Researcher: The target is an HTH gntR-type domain-containing protein, with this sequence: MNLDFSSEIPIYIQIAQSIEDGILNGILNEDEVIPSTTEISVKFKINPATVAKGFNLLVDEGIIYKRRGVGMFVSSGSKEKLIQKRKDKFYSNYIVSLIEEAKKLNISTADIIEMIRKGE

The starting minibinder is: PSFIEEWLAETSDPDERRKAASDLVDTLDDLLEEVKRALARQGEDNPELRAKRALTRSQRREVKAWLAAQ

Modelled complex:
């Protein structure tokens, strides 16, 4: 987990993203327990409520689930759900910004396609 | 700005602010239970856990006072 306290992205968002990345990368597997709010709070010196806020985002989306008194766990199917969520947002999060910046720089669609092919 | 003011910074609707604060009290209660269990396992004298407990108690008090003023 890499947290950037100088970033404009709120810490609780970064915590949620780090857990998602762990699931997508196979570090955190289905039904696996994740580090507790207290453990993360102590390790990274973060307000426990801020950690809980990040976890609650994932609980609300069904990505992790709570067993009160036991801990937080990766929900069944979370990796597939996260992949689909990222795919559904790919155009709005990346392609729109790419096209807008290309227009500012007078980069044609044909040039963009060629740049993409070079990266293959 | 205070803990509760930062927590509610992006919520403007008064009913949503009260609901968020009420949910926060529930979250802080759960955190206090978690820290209590951690102290029982690791030793009641653990200074980092005692600090987290104290902070969480203070934040809970602040949020409840904020709710009462609404």
């Amino acid at each position: 987990m890499n947290l950037d306290f100088s970033s404009e992205i709120p810490i609780y968002i970064q915590i949620a993203q780090s857990i998602e990345d762990g699931i997508l990368n196979g570090i955190l597997n289905e039904d696996e327990v994740i580090p507790s709010t207290t453990e993360i709070s102590v390790k990274f010196k973060i307000n426990p409520a801020t950690v809980a806020k990040g976890f609650n985002l994932l609980v609300d989306e069904g990505i992790i689930y709570k067993r009160r008194g036991v801990g937080m766990f990766v929900s069944s199917g979370s990796k597939e759900k996260l992949i689909q969520k990222r795919k559904d947002k790919f155009y709005s999060n990346y392609i729109v910004s790419l096209i807008e910046e290309a227009k500012k720089l007078n980069i044609s669609t044909a040039d963009i396609i060629e740049m993409i092919r070079k990266g293959e | 700005p205070s803990f509760i003011e930062e927590w509610l910074a992006e919520t403007s609707d008064p009913d949503e602010r009260r609901k968020a604060a009420s949910d926060l009290v529930d979250t802080l209660d759960d955190l206090l239970e978690e820290v209590k269990r951690a102290l029982a396992r690791q030793g009641e004298d653990n200074p980092e856990l005692r600090a987290k407990r104290a902070l969480t108690r203070s934040q809970r008090r602040e949020v409840k006072a904020w709710l009462a003023a609404q």

Modeller: Every structure and outcome here comes from computational prediction, and none has been measured in an experiment.

Researcher: What does L28Y/E34Q do to the binder?

Modeller: The pair is predicted to be deleterious, so the starting design remains the baseline. Both positions are in the binder's second helix. L28 only grazes the target's A49, while E34 rests against the target's T37 and T38 and hydrogen-bonds to both the side chain and backbone of T38. The variant has no reliable placement on the target. Glutamine lacks the charge that makes glutamate a strong hydrogen-bond acceptor, and tyrosine adds bulk, so either could be responsible.

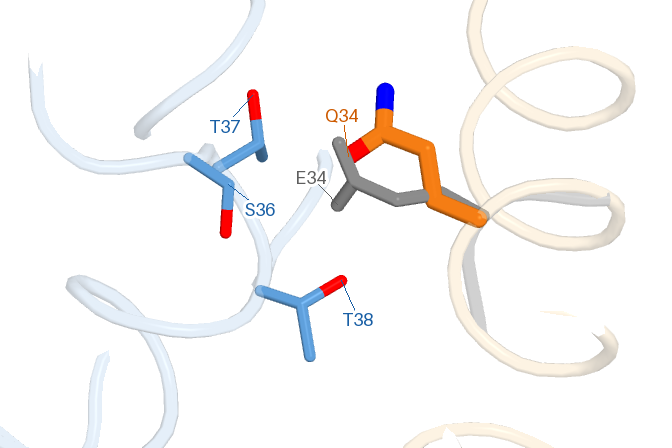
E34Q is shown near the target's S36, T37 and T38 with the variant laid onto the earlier pose, the old side chain in gray, the new one in orange and target residues in blue. Dashes in these pictures mark polar contacts in a single prediction; some don't hold up in repeat predictions, and the text doesn't count them.

Researcher: What about L28Q/R50Q?

Modeller: This design is predicted to be beneficial and becomes the baseline. Q28 gives up leucine's light contact with the target's A49, and position 50, in the third helix, has no lasting target contact as either residue. Elsewhere, the binder's K52 gains a hydrogen bond to the backbone of the target's S41, and the binder's F3 leaves A49. The effect may be indirect, and neither change can be credited alone.

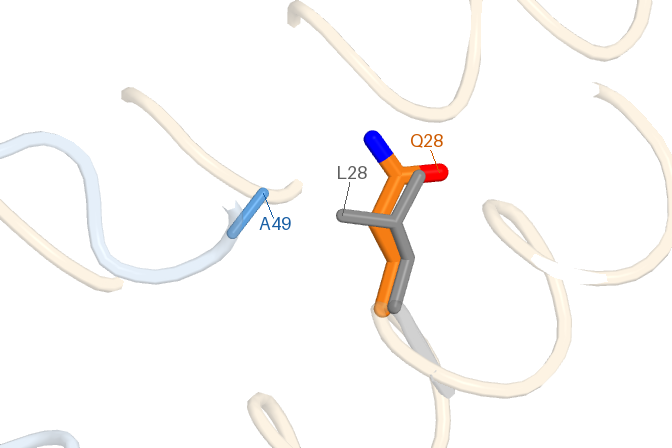
L28Q is shown beside the target's A49.

Researcher: How does E34H/K52M fare?

Modeller: It is predicted to be strongly deleterious. In the baseline, E34 hydrogen-bonds to the target's T37 and T38. K52, in the third helix, bonds to the target's S41 side chain and the backbone of S41 and I46, and also lies against S41, V42 and P48. With both replaced, no dependable pose emerges. Methionine cannot donate lysine's hydrogen bonds, and histidine is a poor mimic of a carboxylate, so the design plausibly loses polar anchors on both helices at once.

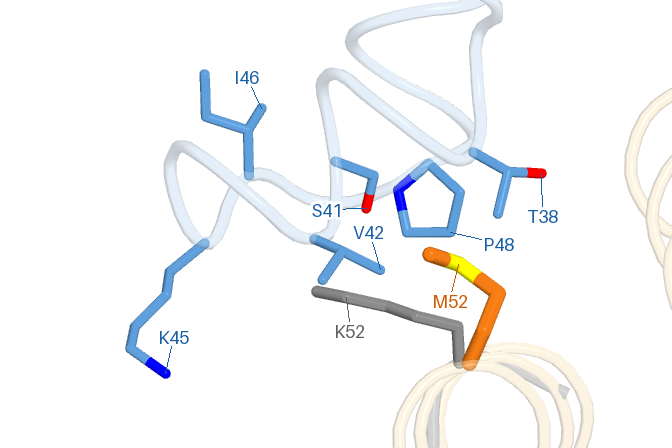
K52M is shown with the target's T38, S41, V42, K45, I46 and P48.

Researcher: And L55F, on its own?

Modeller: That too is predicted to be strongly deleterious. L55, in the third helix, makes only marginal contact with the target's N47 and P48, yet the phenylalanine variant cannot be placed with confidence. Losing so little contact hardly explains this. The rigid ring may crowd the target or disturb the binder's own helices.

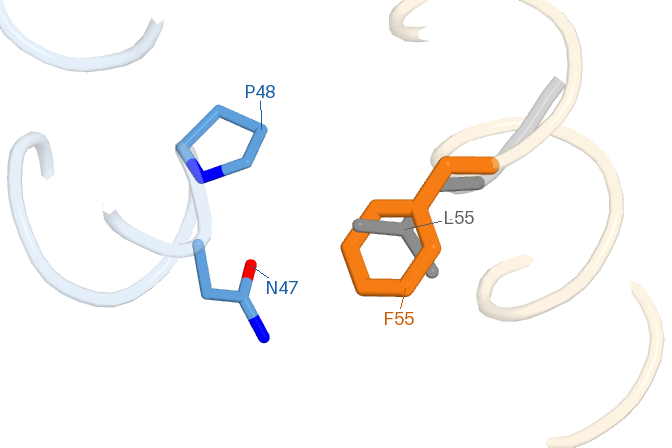
L55F is shown next to the target's N47 and P48.

Researcher: What happens with E48D?

Modeller: The prediction is deleterious. This third-helix residue sits against the target's V42 as either glutamate or aspartate, but the binder's K52 loses its bond to the backbone of the target's S41. The charge is the same, so length or shape probably matters. Aspartate is shorter by a methylene and less comfortable in a helix, which could alter the local fit.

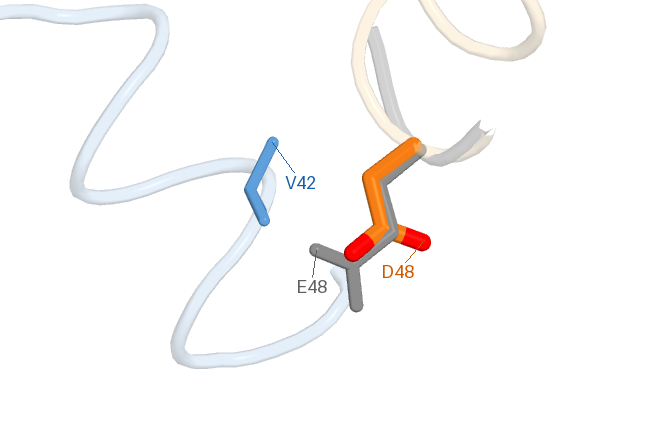
E48D is shown with the target's V42.

Researcher: What is the result for W7H/E48V?

Modeller: Together they are predicted to be strongly deleterious. W7, in the first helix, spreads its ring over the target's A49, T50 and K53, and E48 leans on the target's V42. The variant's position on the target is uncertain. Histidine offers a smaller, more polar surface than tryptophan, while valine is short, branched and uncharged. Either could spoil the fit, and this design cannot separate them.

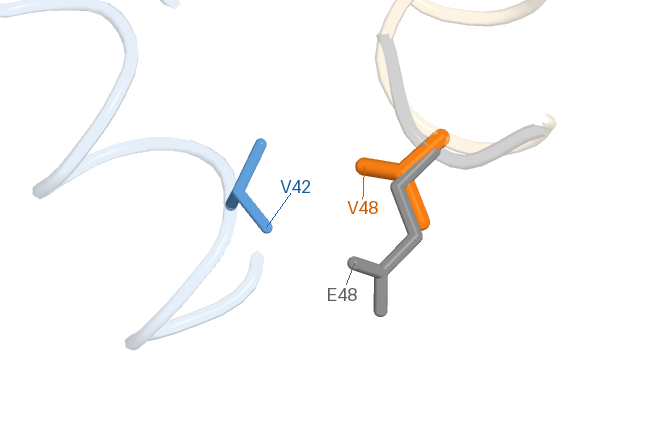
E48V is shown by the target's V42, with the variant laid onto the earlier pose.

Researcher: How about Q59E?

Modeller: Q59E is predicted to be beneficial, and it joins L28Q/R50Q in the baseline. This third-helix position hydrogen-bonds to the target's N47 before and after, and the binder's E34 now also packs against the target's T37. Glutamate has nearly the shape of glutamine, but its charge may make it a better acceptor for the asparagine's amide.

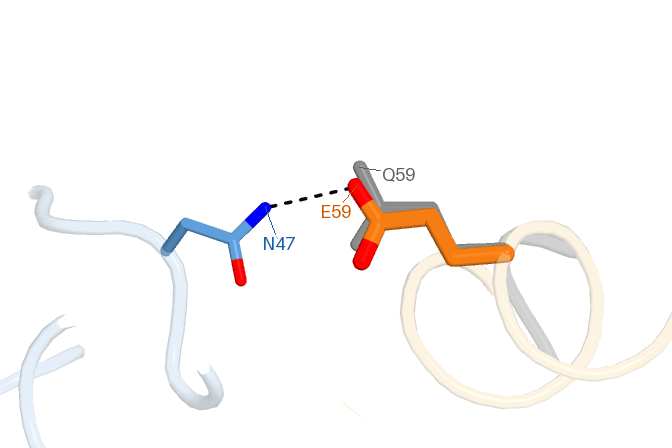
Q59E is shown with the target's N47.

Researcher: What does L49S do?

Modeller: It comes out as strongly deleterious in the prediction. The binder's L49, in the third helix, just brushes the target's T38 and V42, and with serine there is no trustworthy pose. Those faint contacts do not account for so large an effect. Leucine may help hold the binder's helices together, a job that small, polar serine would do poorly.

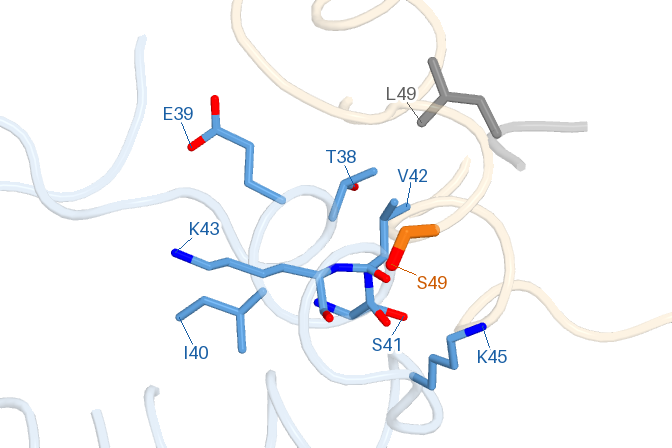
L49S is shown near the target's T38 to K43 and K45, with the variant laid onto the earlier pose.

Researcher: And K52N?

Modeller: The prediction is beneficial, so N52 is carried into the baseline. Lysine packs against the target's S41, V42 and P48 and bonds to both the backbone and side chain of S41. Asparagine keeps only the hydrogen bond to the side chain, so added contact is not the explanation. A short amide may reach the serine without having to immobilize a long, flexible chain, and it removes a positive charge near the target's K45.

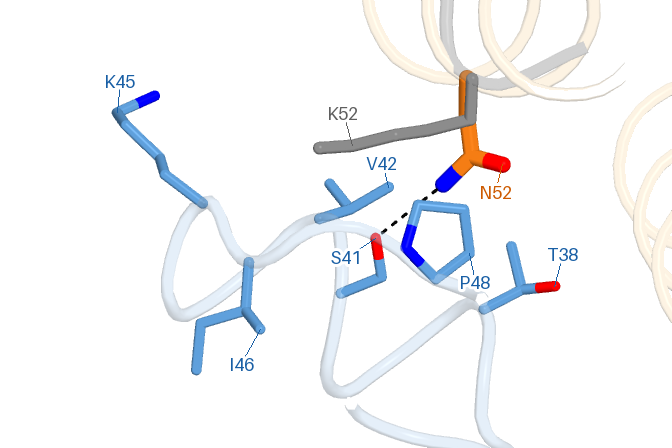
K52N is shown among the target's T38, S41, V42, K45, I46 and P48.

Researcher: What comes of L31M/A38Y?

Modeller: This pair is predicted to be strongly deleterious. Both lie in the second helix, where L31 nestles among the target's T37, P48, A49 and A52, and the binder's A38 has no consistent target contact. The variant does not settle into a credible pose. Methionine might fit the leucine's site badly, or tyrosine might be too large at 38.

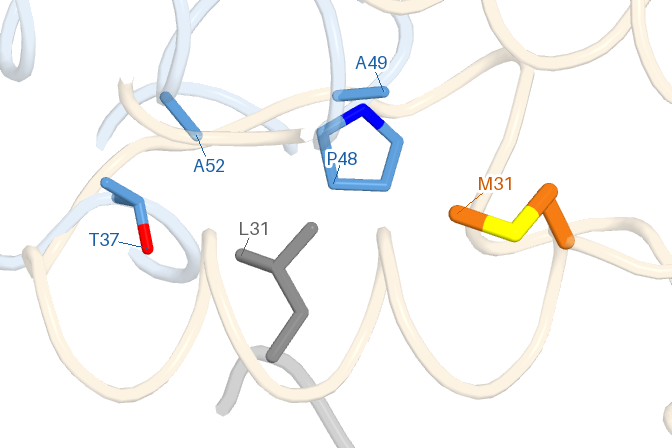
L31M is shown with the target's T37, P48, A49 and A52, with the variant laid onto the earlier pose.

Researcher: What about A38T alone?

Modeller: It is predicted to be neutral, and the baseline keeps alanine. Threonine picks up a glancing contact with the target's T38 that alanine lacks. The position seems to be at the rim of the interface, with room for a slightly larger side chain but no evident reward for it.

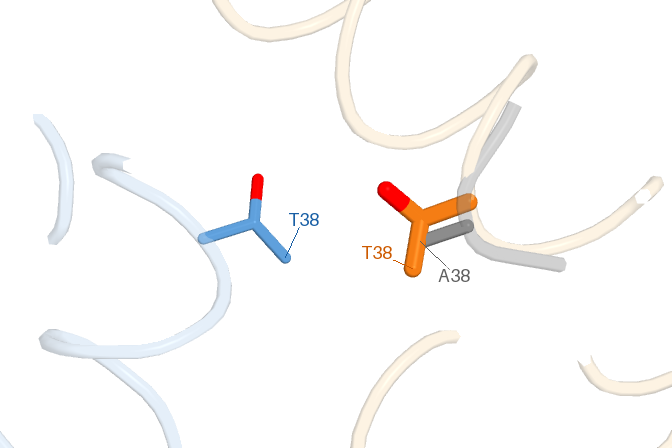
A38T in the binder is shown beside the target's T38.

Researcher: How does L31I do?

Modeller: The predicted effect is strongly deleterious. Leucine's packing against the target's T37, P48, A49 and A52 gives way to a complex with no well-defined arrangement. Isoleucine has the same size and similar hydrophobicity, but it branches closer to the backbone. That suggests this patch is selective for shape.

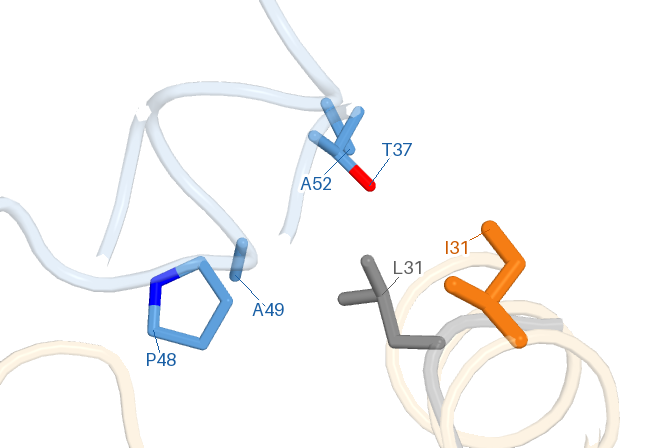
L31I is shown against the target's T37, P48, A49 and A52, with the variant laid onto the earlier pose.

Researcher: And L31F?

Modeller: Phenylalanine is predicted to be deleterious, though less severely than isoleucine. The binder shifts, and F31 lies against the target's S41, V42 and P48, away from T37, A49 and A52. The binder's F3 and L24 now reach the target's A49, and W7 meets A52 but leaves T50. D30 loses its salt bridge to the target's K66, and E34 its bond to the backbone of T38. The ring apparently does not fit the leucine's site, and the new packing seems not to repay the lost polar contacts.

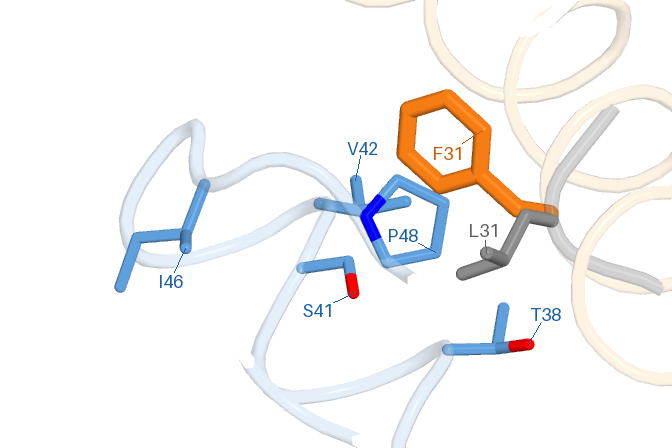
L31F is shown with the target's T38, S41, V42, I46 and P48, with the old binder laid onto the new pose.

Researcher: What does L31M do by itself?

Modeller: Even alone, it is predicted to be strongly deleterious. Where leucine fits against the target's T37, P48, A49 and A52, methionine yields no reliable pose. It is therefore enough to account for the L31M/A38Y result, and the effect of that tyrosine stays unknown. With a flexible chain, a differently branched one and a ring all doing worse, leucine's particular shape seems to be what suits this site.

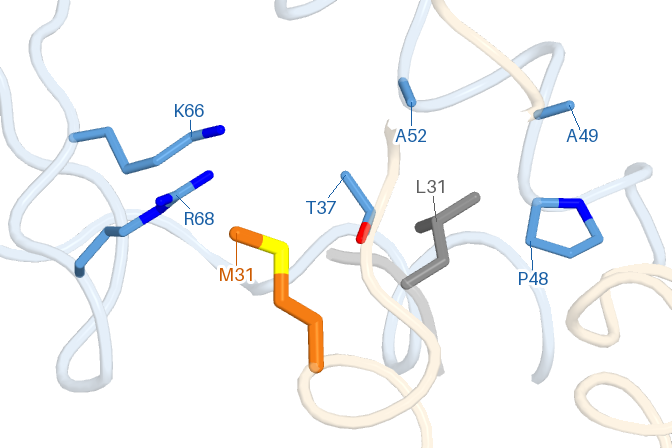
L31M is shown with the target's T37, P48, A49, A52, K66 and R68, with the variant laid onto the earlier pose.

Researcher: What is the outcome of W7F/T27I?

Modeller: The design is predicted to be strongly deleterious. F7 still touches the target's K53 but loses tryptophan's contact with A49 and T50. Position 27, in the second helix, skims the target's A52 and N56 as either threonine or isoleucine. The smaller ring is the likelier cause, because that is where contact disappears, but neither change is tested alone.

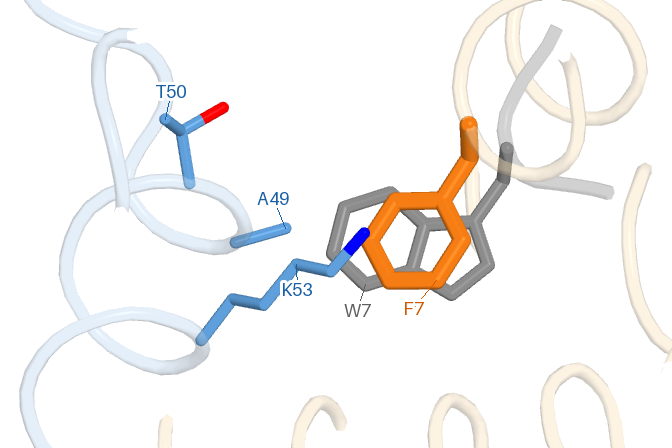
W7F is shown with the target's A49, T50 and K53.

Researcher: And N52Y?

Modeller: It is predicted to be deleterious, so asparagine stays. Tyrosine packs against the target's S41, V42 and P48 and bonds to the backbone of S41, but it gives up the bond to that serine's side chain. Lysine and asparagine both make the side-chain bond and both fare better, so it may matter more than the extra packing.

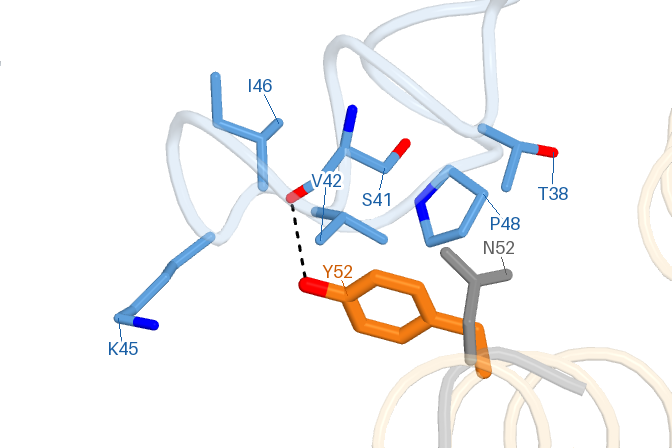
N52Y is shown among the target's T38, S41, V42, K45, I46 and P48.

Researcher: Which design is best overall?

Modeller: The one carrying L28Q/R50Q/K52N/Q59E. It has a confidently modelled interface and is predicted to be far better than the starting design. Its sequence is: PSFIEEWLAETSDPDERRKAASDLVDTQDDLLEEVKRALARQGEDNPELQANRALTRSERREVKAWLAAQ

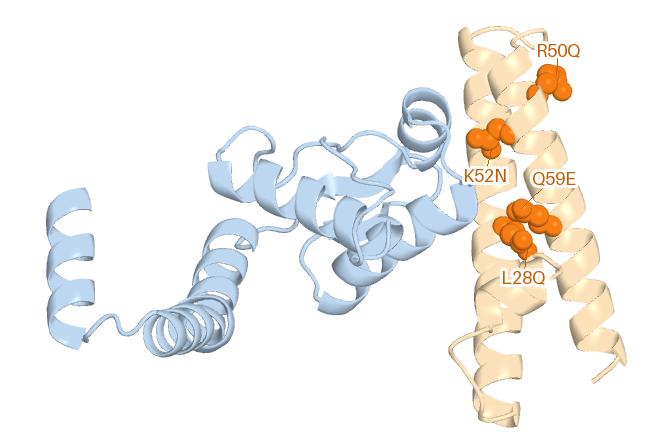
The whole final complex is shown with the target in pale blue, the binder in pale orange and the side chains that differ from the start as orange spheres.

Researcher: What does this target want from a binder?

Modeller: The predictions favor a closely fitted hydrophobic center with polar contacts around it. Leucine at binder position 31 fits the target's T37, P48, A49 and A52. Tryptophan at 7 covers the target's A49, T50 and K53, although the case for it rests on paired changes.

Around these, the predictions favor a short amide at 52 for the target's S41, glutamate at 59 for N47, and glutamate over aspartate at 48 against V42. E34, which hydrogen-bonds to the target's T38, looks worth keeping, though it too is only changed in pairs. D30 forms a salt bridge with the target's K66 and R37 rests on G69, but neither is varied. Glutamines at 28 and 50 are favored together.

The changes to avoid are isoleucine, methionine or phenylalanine at 31, tyrosine at 52, and probably smaller rings at 7. Serine at 49 and phenylalanine at 55 are also strongly disfavored, even though the leucines they replace hardly meet the target.